Substitutions in a minibinder against Cgi121

The binder covers a surface of helices and loops on Cgi121, a KEOPS complex subunit from Halobacteria. Leucine side chains lie among charged and polar groups there, many of them acidic.

Target sequence: MTDDRSTNGATGDTAYPTPHLLAGDLAIDDLDAFLGTVRTIREETNAVIQVVDARYVVSRTHLDRAVARAERAIDRDAAVASDPAVEVLLYAAGRRQIDEALGMGVEEGSMPAIAIVYPSSPTRGDEDDRQNETARRGTTPPRETTPEAVSAALERLEERFDDATRHSPGERTAVESWLEDVTDPGRIRSFHDVTETELAATSGTLRDLIEERVALLDVEK

Starting binder, 94 residues: SSIFSLMDELVGDSVEVHRRLFKLLQEFAKKYLDPEARKSIDELIDEWERNPDNTKDIFYRIAKVFYYQLKPEEYKLLKKKLKDFVEEVKREQQ

In silico complex, binder last:
Amino acid sequence: MTDDRSTNGATGDTAYPTPHLLAGDLAIDDLDAFLGTVRTIREETNAVIQVVDARYVVSRTHLDRAVARAERAIDRDAAVASDPAVEVLLYAAGRRQIDEALGMGVEEGSMPAIAIVYPSSPTRGDEDDRQNETARRGTTPPRETTPEAVSAALERLEERFDDATRHSPGERTAVESWLEDVTDPGRIRSFHDVTETELAATSGTLRDLIEERVALLDVEK
Amino acid sequence: SSIFSLMDELVGDSVEVHRRLFKLLQEFAKKYLDPEARKSIDELIDEWERNPDNTKDIFYRIAKVFYYQLKPEEYKLLKKKLKDFVEEVKREQQ
Repeated sequence: MTDDRSTNGATGDTAYPTPHLLAGDLAIDDLDAFLGTVRTIREETNAVIQVVDARYVVSRTHLDRAVARAERAIDRDAAVASDPAVEVLLYAAGRRQIDEALGMGVEEGSMPAIAIVYPSSPTRGDEDDRQNETARRGTTPPRETTPEAVSAALERLEERFDDATRHSPGERTAVESWLEDVTDPGRIRSFHDVTETELAATSGTLRDLIEERVALLDVEK
Repeated sequence: SSIFSLMDELVGDSVEVHRRLFKLLQEFAKKYLDPEARKSIDELIDEWERNPDNTKDIFYRIAKVFYYQLKPEEYKLLKKKLKDFVEEVKREQQ
């Protein structure tokens, strides 16, 4: 039954969630209060939530890959951070140091932002806490259903954004059209240390390079 | 008041006060942060040692590591310890 060409080439293809994205304008008066609210929502809804400055985001794939790679690192007991949301940020930033990765996090002030939201996976590599969920094995979140955790988190997060739009897993056209308006290539090149020589040497675009940088974080571990 | 605003009150203080603050932050980080986040705190302090003119920037970057890493109750605890420290320093200066 494996001669079906439609499924070939994917390794660990559907084991990792594709996030919902909440994209819009965010005004933060008090960063610590905002992040505390996000953490409370995350804990009360059992969703993974990370909020990034959209000016640093090149594509939907950028964030989808960051989530997949962060969750893969957690599954392999290779994660740098115990909080999956922080691990997502490390991968999206292509950085091993948390301080450096926070450069693409949100700040006090106004910015276009994306909240990355997906259901918490069954716990596998929680080494500090041997809380064993009895359903850990054999439970795979449905990909076409909006989990209750995600729906609850999105409702609460929307209250913090101006003019936010939800983007379901796999939706690309609307979110990437929005990103064309807000992405800042100069900021992205500076943050990722992309030189003119490196960019000229690629057969692809800045987008392609940044998407590859997410993958390279694993290689350099 | 935030963790950063409490540390910001000390930006203009002596190197000795800053070193006491960093020791408090390192001890807290050792207890509550992941190893790589604790390493980030240590590296930020090392960066400060090489260039103390960046004290405010270093304080803000340290605060962000704590913002992203601490649970709400741990954050409240750090805030209390920082508030007590600031009050202690101000009392010493009377």

All structures and binding outcomes here are computed, and none comes from an assay.

In the starting model, binder helix 4 lays K64, Y67 and Y68 across a patch formed by target L31, L35 and L102. Binder R61 forms a salt bridge with target D99, and binder K64 forms another with target E107. Binder helix 3 runs past target V80 and D99, while Y75 in helix 5 hydrogen bonds to target D32. Each mutant is made from the running best and compared with it.

Re: L44M/R61D on this binder, the prediction is looser binding. In helix 3, M44 rests against target D99 much as the leucine does. In helix 4, D61 loses the arginine's salt bridge to D99 and finds no lasting partner. Putting an acid near an acid is the likely cost, though the methionine is not tested separately.

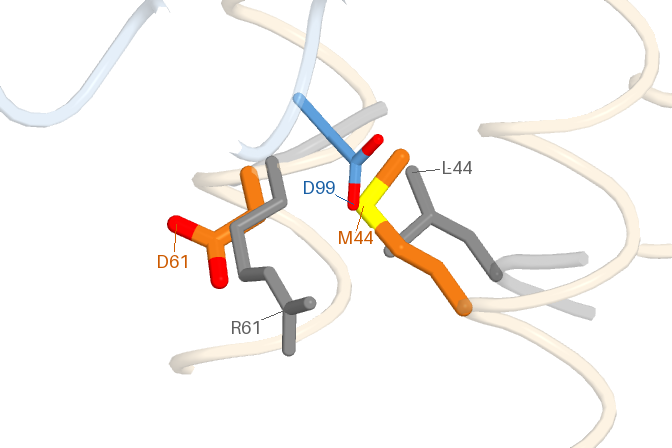
L44M/R61D beside target D99, with old side chains in gray, new ones in orange and target residues in blue. In every panel, a dashed line is a polar contact in that particular model; the text goes by what most predictions agree on, which may be fewer bonds.

When Y67R/P72I is applied, binding should weaken. Binder R67, in helix 4, gains a salt bridge to target D32 and a backbone hydrogen bond to target R39, but gives up the tyrosine's packing on target L35. Position 72, in helix 5, only grazes the target with either side chain. Binder S2 and D34 also lose contacts, so the new charge pair may not cover the combined losses.

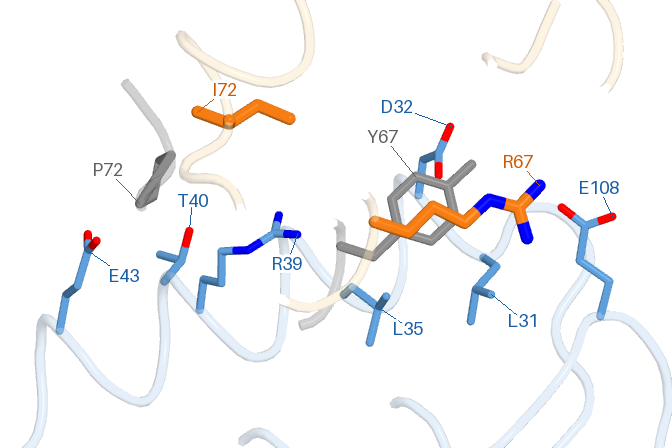
Y67R/P72I with target L31, D32, L35, R39 and E43.

Logged K39Q/R61K. Predicted affinity: much worse. Binder position 39, in helix 3, merely brushes target Q97 before and after. K61 keeps the positive charge yet loses the bridge to target D99, while binder S40 gains a hydrogen bond to that residue's backbone. This suggests that the bridge depends on the reach and broad guanidinium group of arginine as well as its charge.

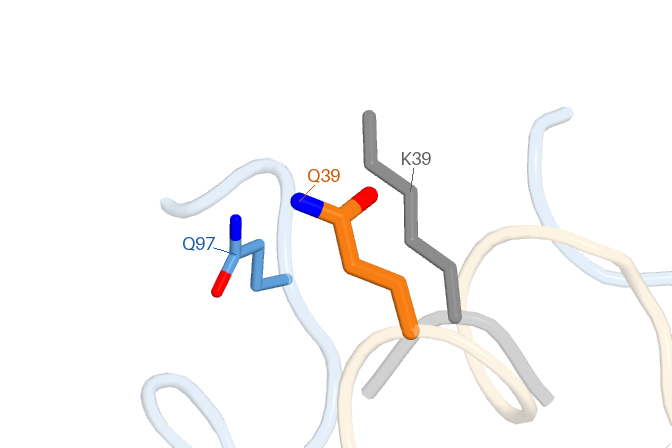
K39Q next to target Q97.

Re: S40N/E43L, the mutant is expected to bind more loosely. Both sites are in binder helix 3. N40 trades the serine's packing on target D99 for hydrogen bonds to target Q97 and the backbone of I98 and D99, while binder position 43 stays marginal. Elsewhere, binder S2, F4 and Y60 gain contacts, but D34 loses packing and K64 loses its hydrogen bond to the target L102 backbone. The local gains may come at the expense of the wider fit.

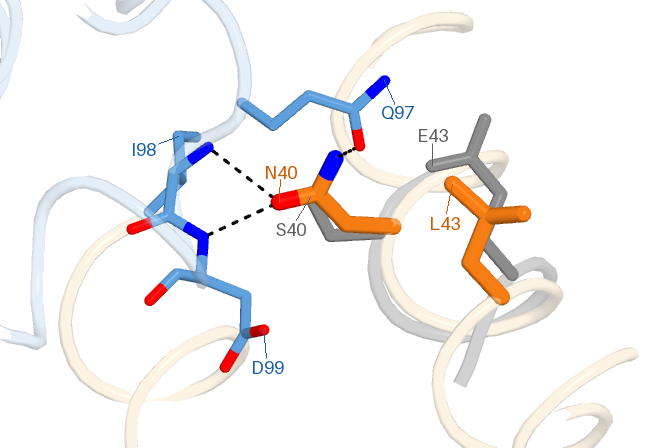
S40N/E43L along target Q97, I98 and D99.

With E36Q/Y60H applied, binding should strengthen. Binder Q36, in helix 3, keeps the packing on target V80 while removing a negative charge near an acidic target. H60, in helix 4, keeps the tyrosine's hydrogen bond to target E107 and also packs against it. Binder F4 and K39 gain packing as D34 loses some of its hold. Either the lost charge or the smaller ring could be responsible, and both carry forward in the new running best.

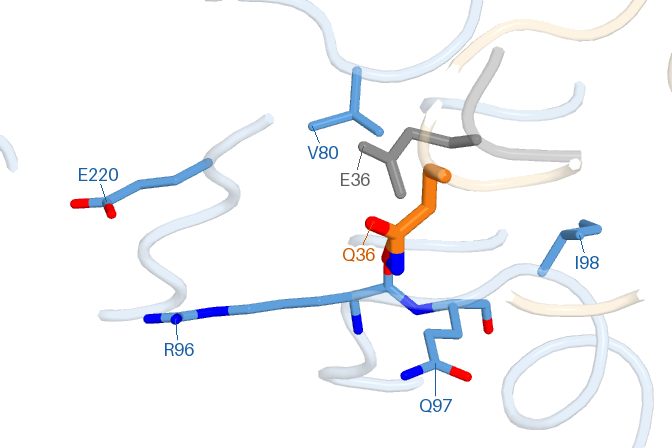
E36Q among target V80, R96, Q97 and I98.

Logged E43R/Y68F. Modelled affinity: sharply lower. Binder R43 replaces a repulsion from target E100 with salt bridges to D99 and E100, which looks favorable. F68, in helix 4, packs against target L35, V86 and L102 just as the tyrosine does. However, binder K64 loses its packing on target L31 and the hydrogen bond it makes to the V106 backbone in the running best. The tyrosine hydroxyl may help seat helix 4, although the direct contacts do not explain so large a drop.

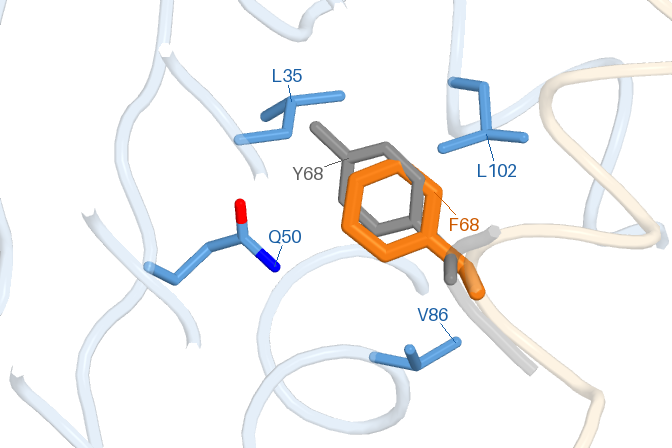
Y68F surrounded by target L35, Q50, V86 and L102.

Re: K39S/V65H, the computed binding is looser. Binder S39 loses the lysine's packing on target Q97. H65, in helix 4, keeps the valine's contacts with target I98 and D99 and adds L102. Other contacts shift both ways, with binder F4 leaving target L31 and D32. A polar ring may suit this partly hydrophobic spot poorly, or the shortened residue 39 may be the cost.

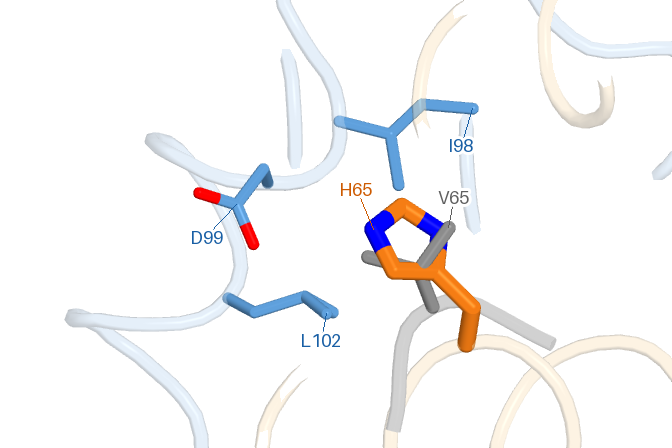
V65H against target I98, D99 and L102.

When D34L/Y68F is applied, binding should weaken greatly. In a binder loop, L34 swaps a hydrogen bond to the target S82 backbone for packing on A81 and S82. F68 again keeps the ring's contacts, and binder K64 again loses target L31 and V106. Seeing the same pattern with a different companion substitution points toward the missing hydroxyl, though Y68F is not tested alone.

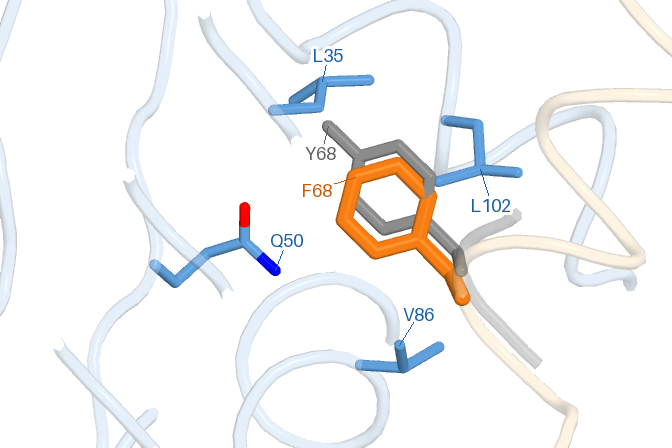
Y68F with target L35, Q50, V86 and L102.

Logged K64H/Y75F. Predicted affinity: far lower. Binder H64 packs on target L35 and L102 but lacks the lysine's L31 contact, V106 backbone hydrogen bond and E107 salt bridge. Binder F75 cannot hydrogen bond to target D32 and leans on R39 instead. A short, mostly neutral histidine seems a poor replacement for a lysine that uses both its hydrocarbon stem and its charged tip.

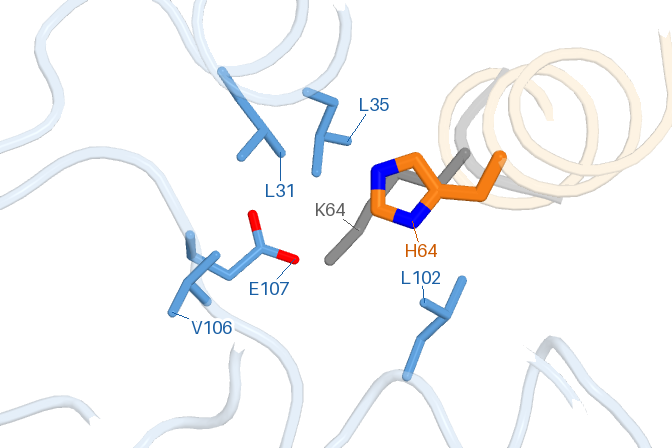
K64H among target L31, L35, L102, V106 and E107.

Re: H60R/Y68K, binding is predicted to be far looser. In the running best, binder H60 holds target E107 and Y68 lies on target L35, V86 and L102. The mutant cannot be placed reliably on the target, so its contacts are unknown. Putting a charge where an aromatic ring meets hydrophobic side chains is a plausible cause.

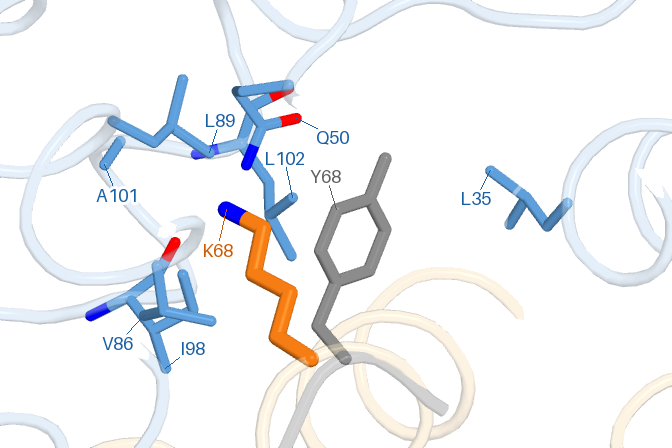
Y68K laid onto the earlier design's pose, near target L35, V86, L89 and L102.

With F4M/S40D/V65I/Y75F applied, the hold on the target should tighten. Binder D40 packs on target Q97 and D99 and hydrogen bonds to the backbone of both I98 and D99, where the serine bonds only to D99. A carboxylate suits exposed backbone amides, which might explain why this mutant fares better than the one carrying neutral N40. The other substitutions shed contacts: M4, in helix 1, only skims target L31, I65 keeps target D99 but not I98, and F75 loses target D32. No single substitution can be credited, and all four enter the running best.

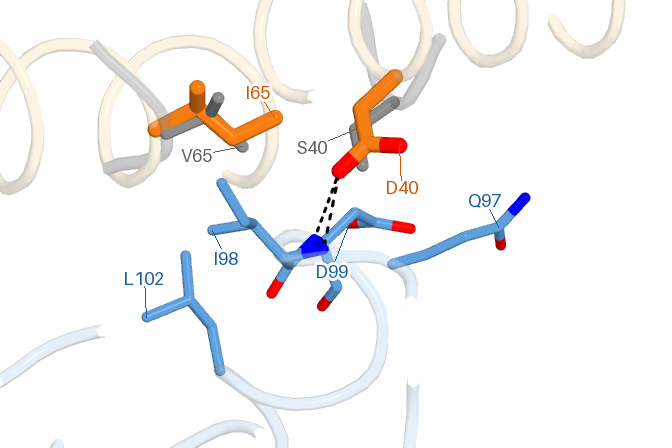
S40D/V65I beside target Q97, I98, D99 and L102.

Logged L44K/P72L. Computed affinity: much worse. Binder K44 keeps the packing on target D99 and adds a salt bridge, while L72 stays at the fringe near target R39 and T40. These contacts do not account for the result. One possibility is that the lysine disturbs packing between the binder's own helices.

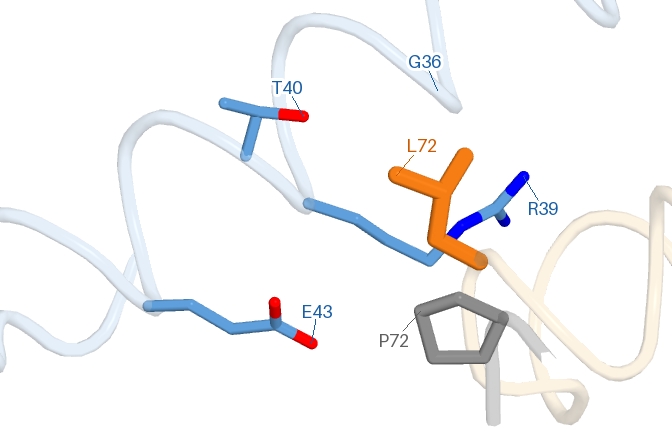
P72L near target G36, R39, T40 and E43.

Re: H60K/Q69F, the model favors the running best, with the mutant binding more loosely. Binder K60 turns the hydrogen bond to target E107 into a salt bridge. F69, in helix 4, packs on target V86 and I98, where the glutamine hardly reaches I98. Binder K64 comes off target L31, and D40 shifts its packing from target D99 to I98. The larger ring may nudge the binder out of position, or a flexible lysine may serve less well than histidine.

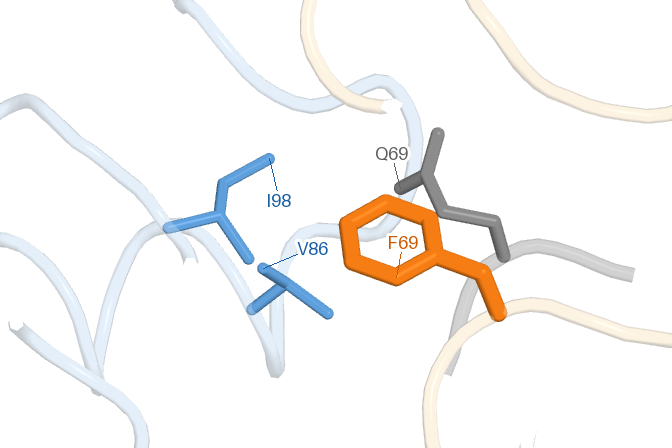
Q69F facing target V86 and I98.

When P72A/F75Y is applied, binding should strengthen. The backbone of binder A72 hydrogen bonds to target E43, plausibly through the amide hydrogen that proline lacks. Isoleucine and leucine have that hydrogen too but show no such bond here, so small size may also matter. The restored binder Y75 regains its hydrogen bond to target D32 and packs on R39. Either could supply the gain, and this mutant becomes the running best.

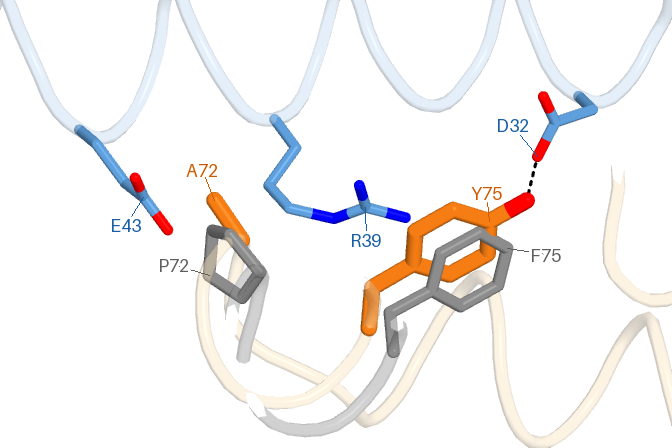
P72A/F75Y with target D32, R39 and E43.

Logged M4F/Y67R. Predicted affinity: about the same. Binder position 4 makes no persistent contact in either form. R67 gains a salt bridge and a hydrogen bond with target D32, and this time keeps the packing on L35. Meanwhile binder A72 loses its bond to target E43, and Y75 comes off target R39. Gains and losses appear to cancel, and the running best stands.

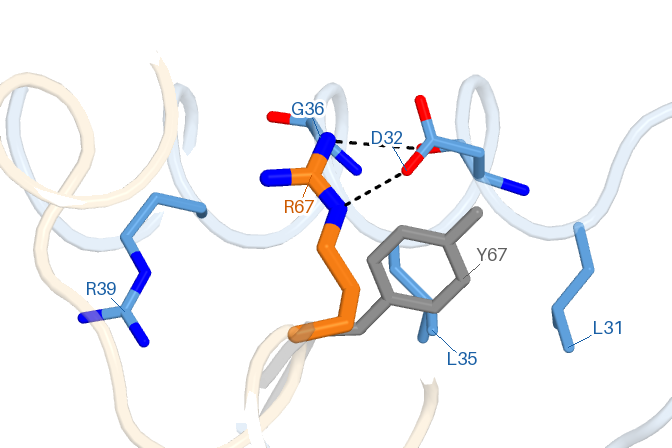
Y67R alongside target L31, D32, L35 and R39.

The best design overall carries F4M/E36Q/S40D/Y60H/V65I/P72A, with Y75 back as it began. It is predicted to bind far better than the start, and its interface is modelled with confidence.

Final binder: SSIMSLMDELVGDSVEVHRRLFKLLQEFAKKYLDPQARKDIDELIDEWERNPDNTKDIFHRIAKIFYYQLKAEEYKLLKKKLKDFVEEVKREQQ

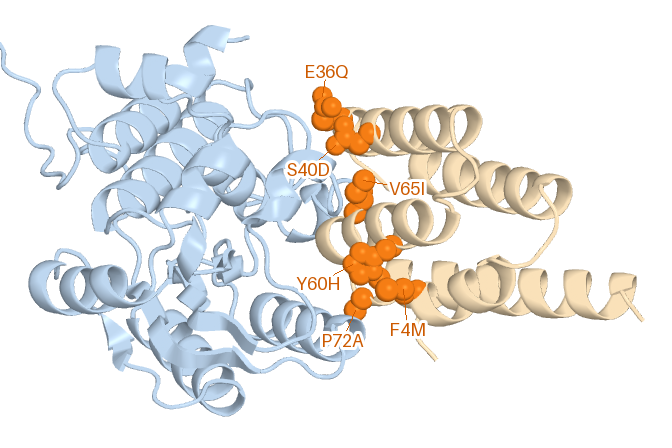
The final complex, with the target in pale blue, the binder in pale orange and side chains that differ from the start as orange spheres.

The predictions favor a binder whose helix 4 covers the target's leucines and pairs with the acids around them. That means tyrosine at 68 on target L35 and L102, lysine at 64 spanning target L31, L102 and E107, arginine at 61 for target D99, and histidine at 60 for target E107. Binder position 67 takes tyrosine, or apparently arginine when the L35 contact survives. Around this core, the favored binder has neutral glutamine at 36, aspartate at 40 against the backbone of target I98 and D99, leucine at 44, a small alanine at 72 near target E43, and tyrosine at 75 for target D32.

Because the substitutions come in groups, each preference is an inference. On that basis, the predictions argue against replacing binder R61 even with lysine, shortening K64, or stripping Y68 of its hydroxyl or ring. They also caution against adding salt bridges for their own sake, since mutants with new ones at binder positions 43, 44, 60 and 67 bring no predicted gain.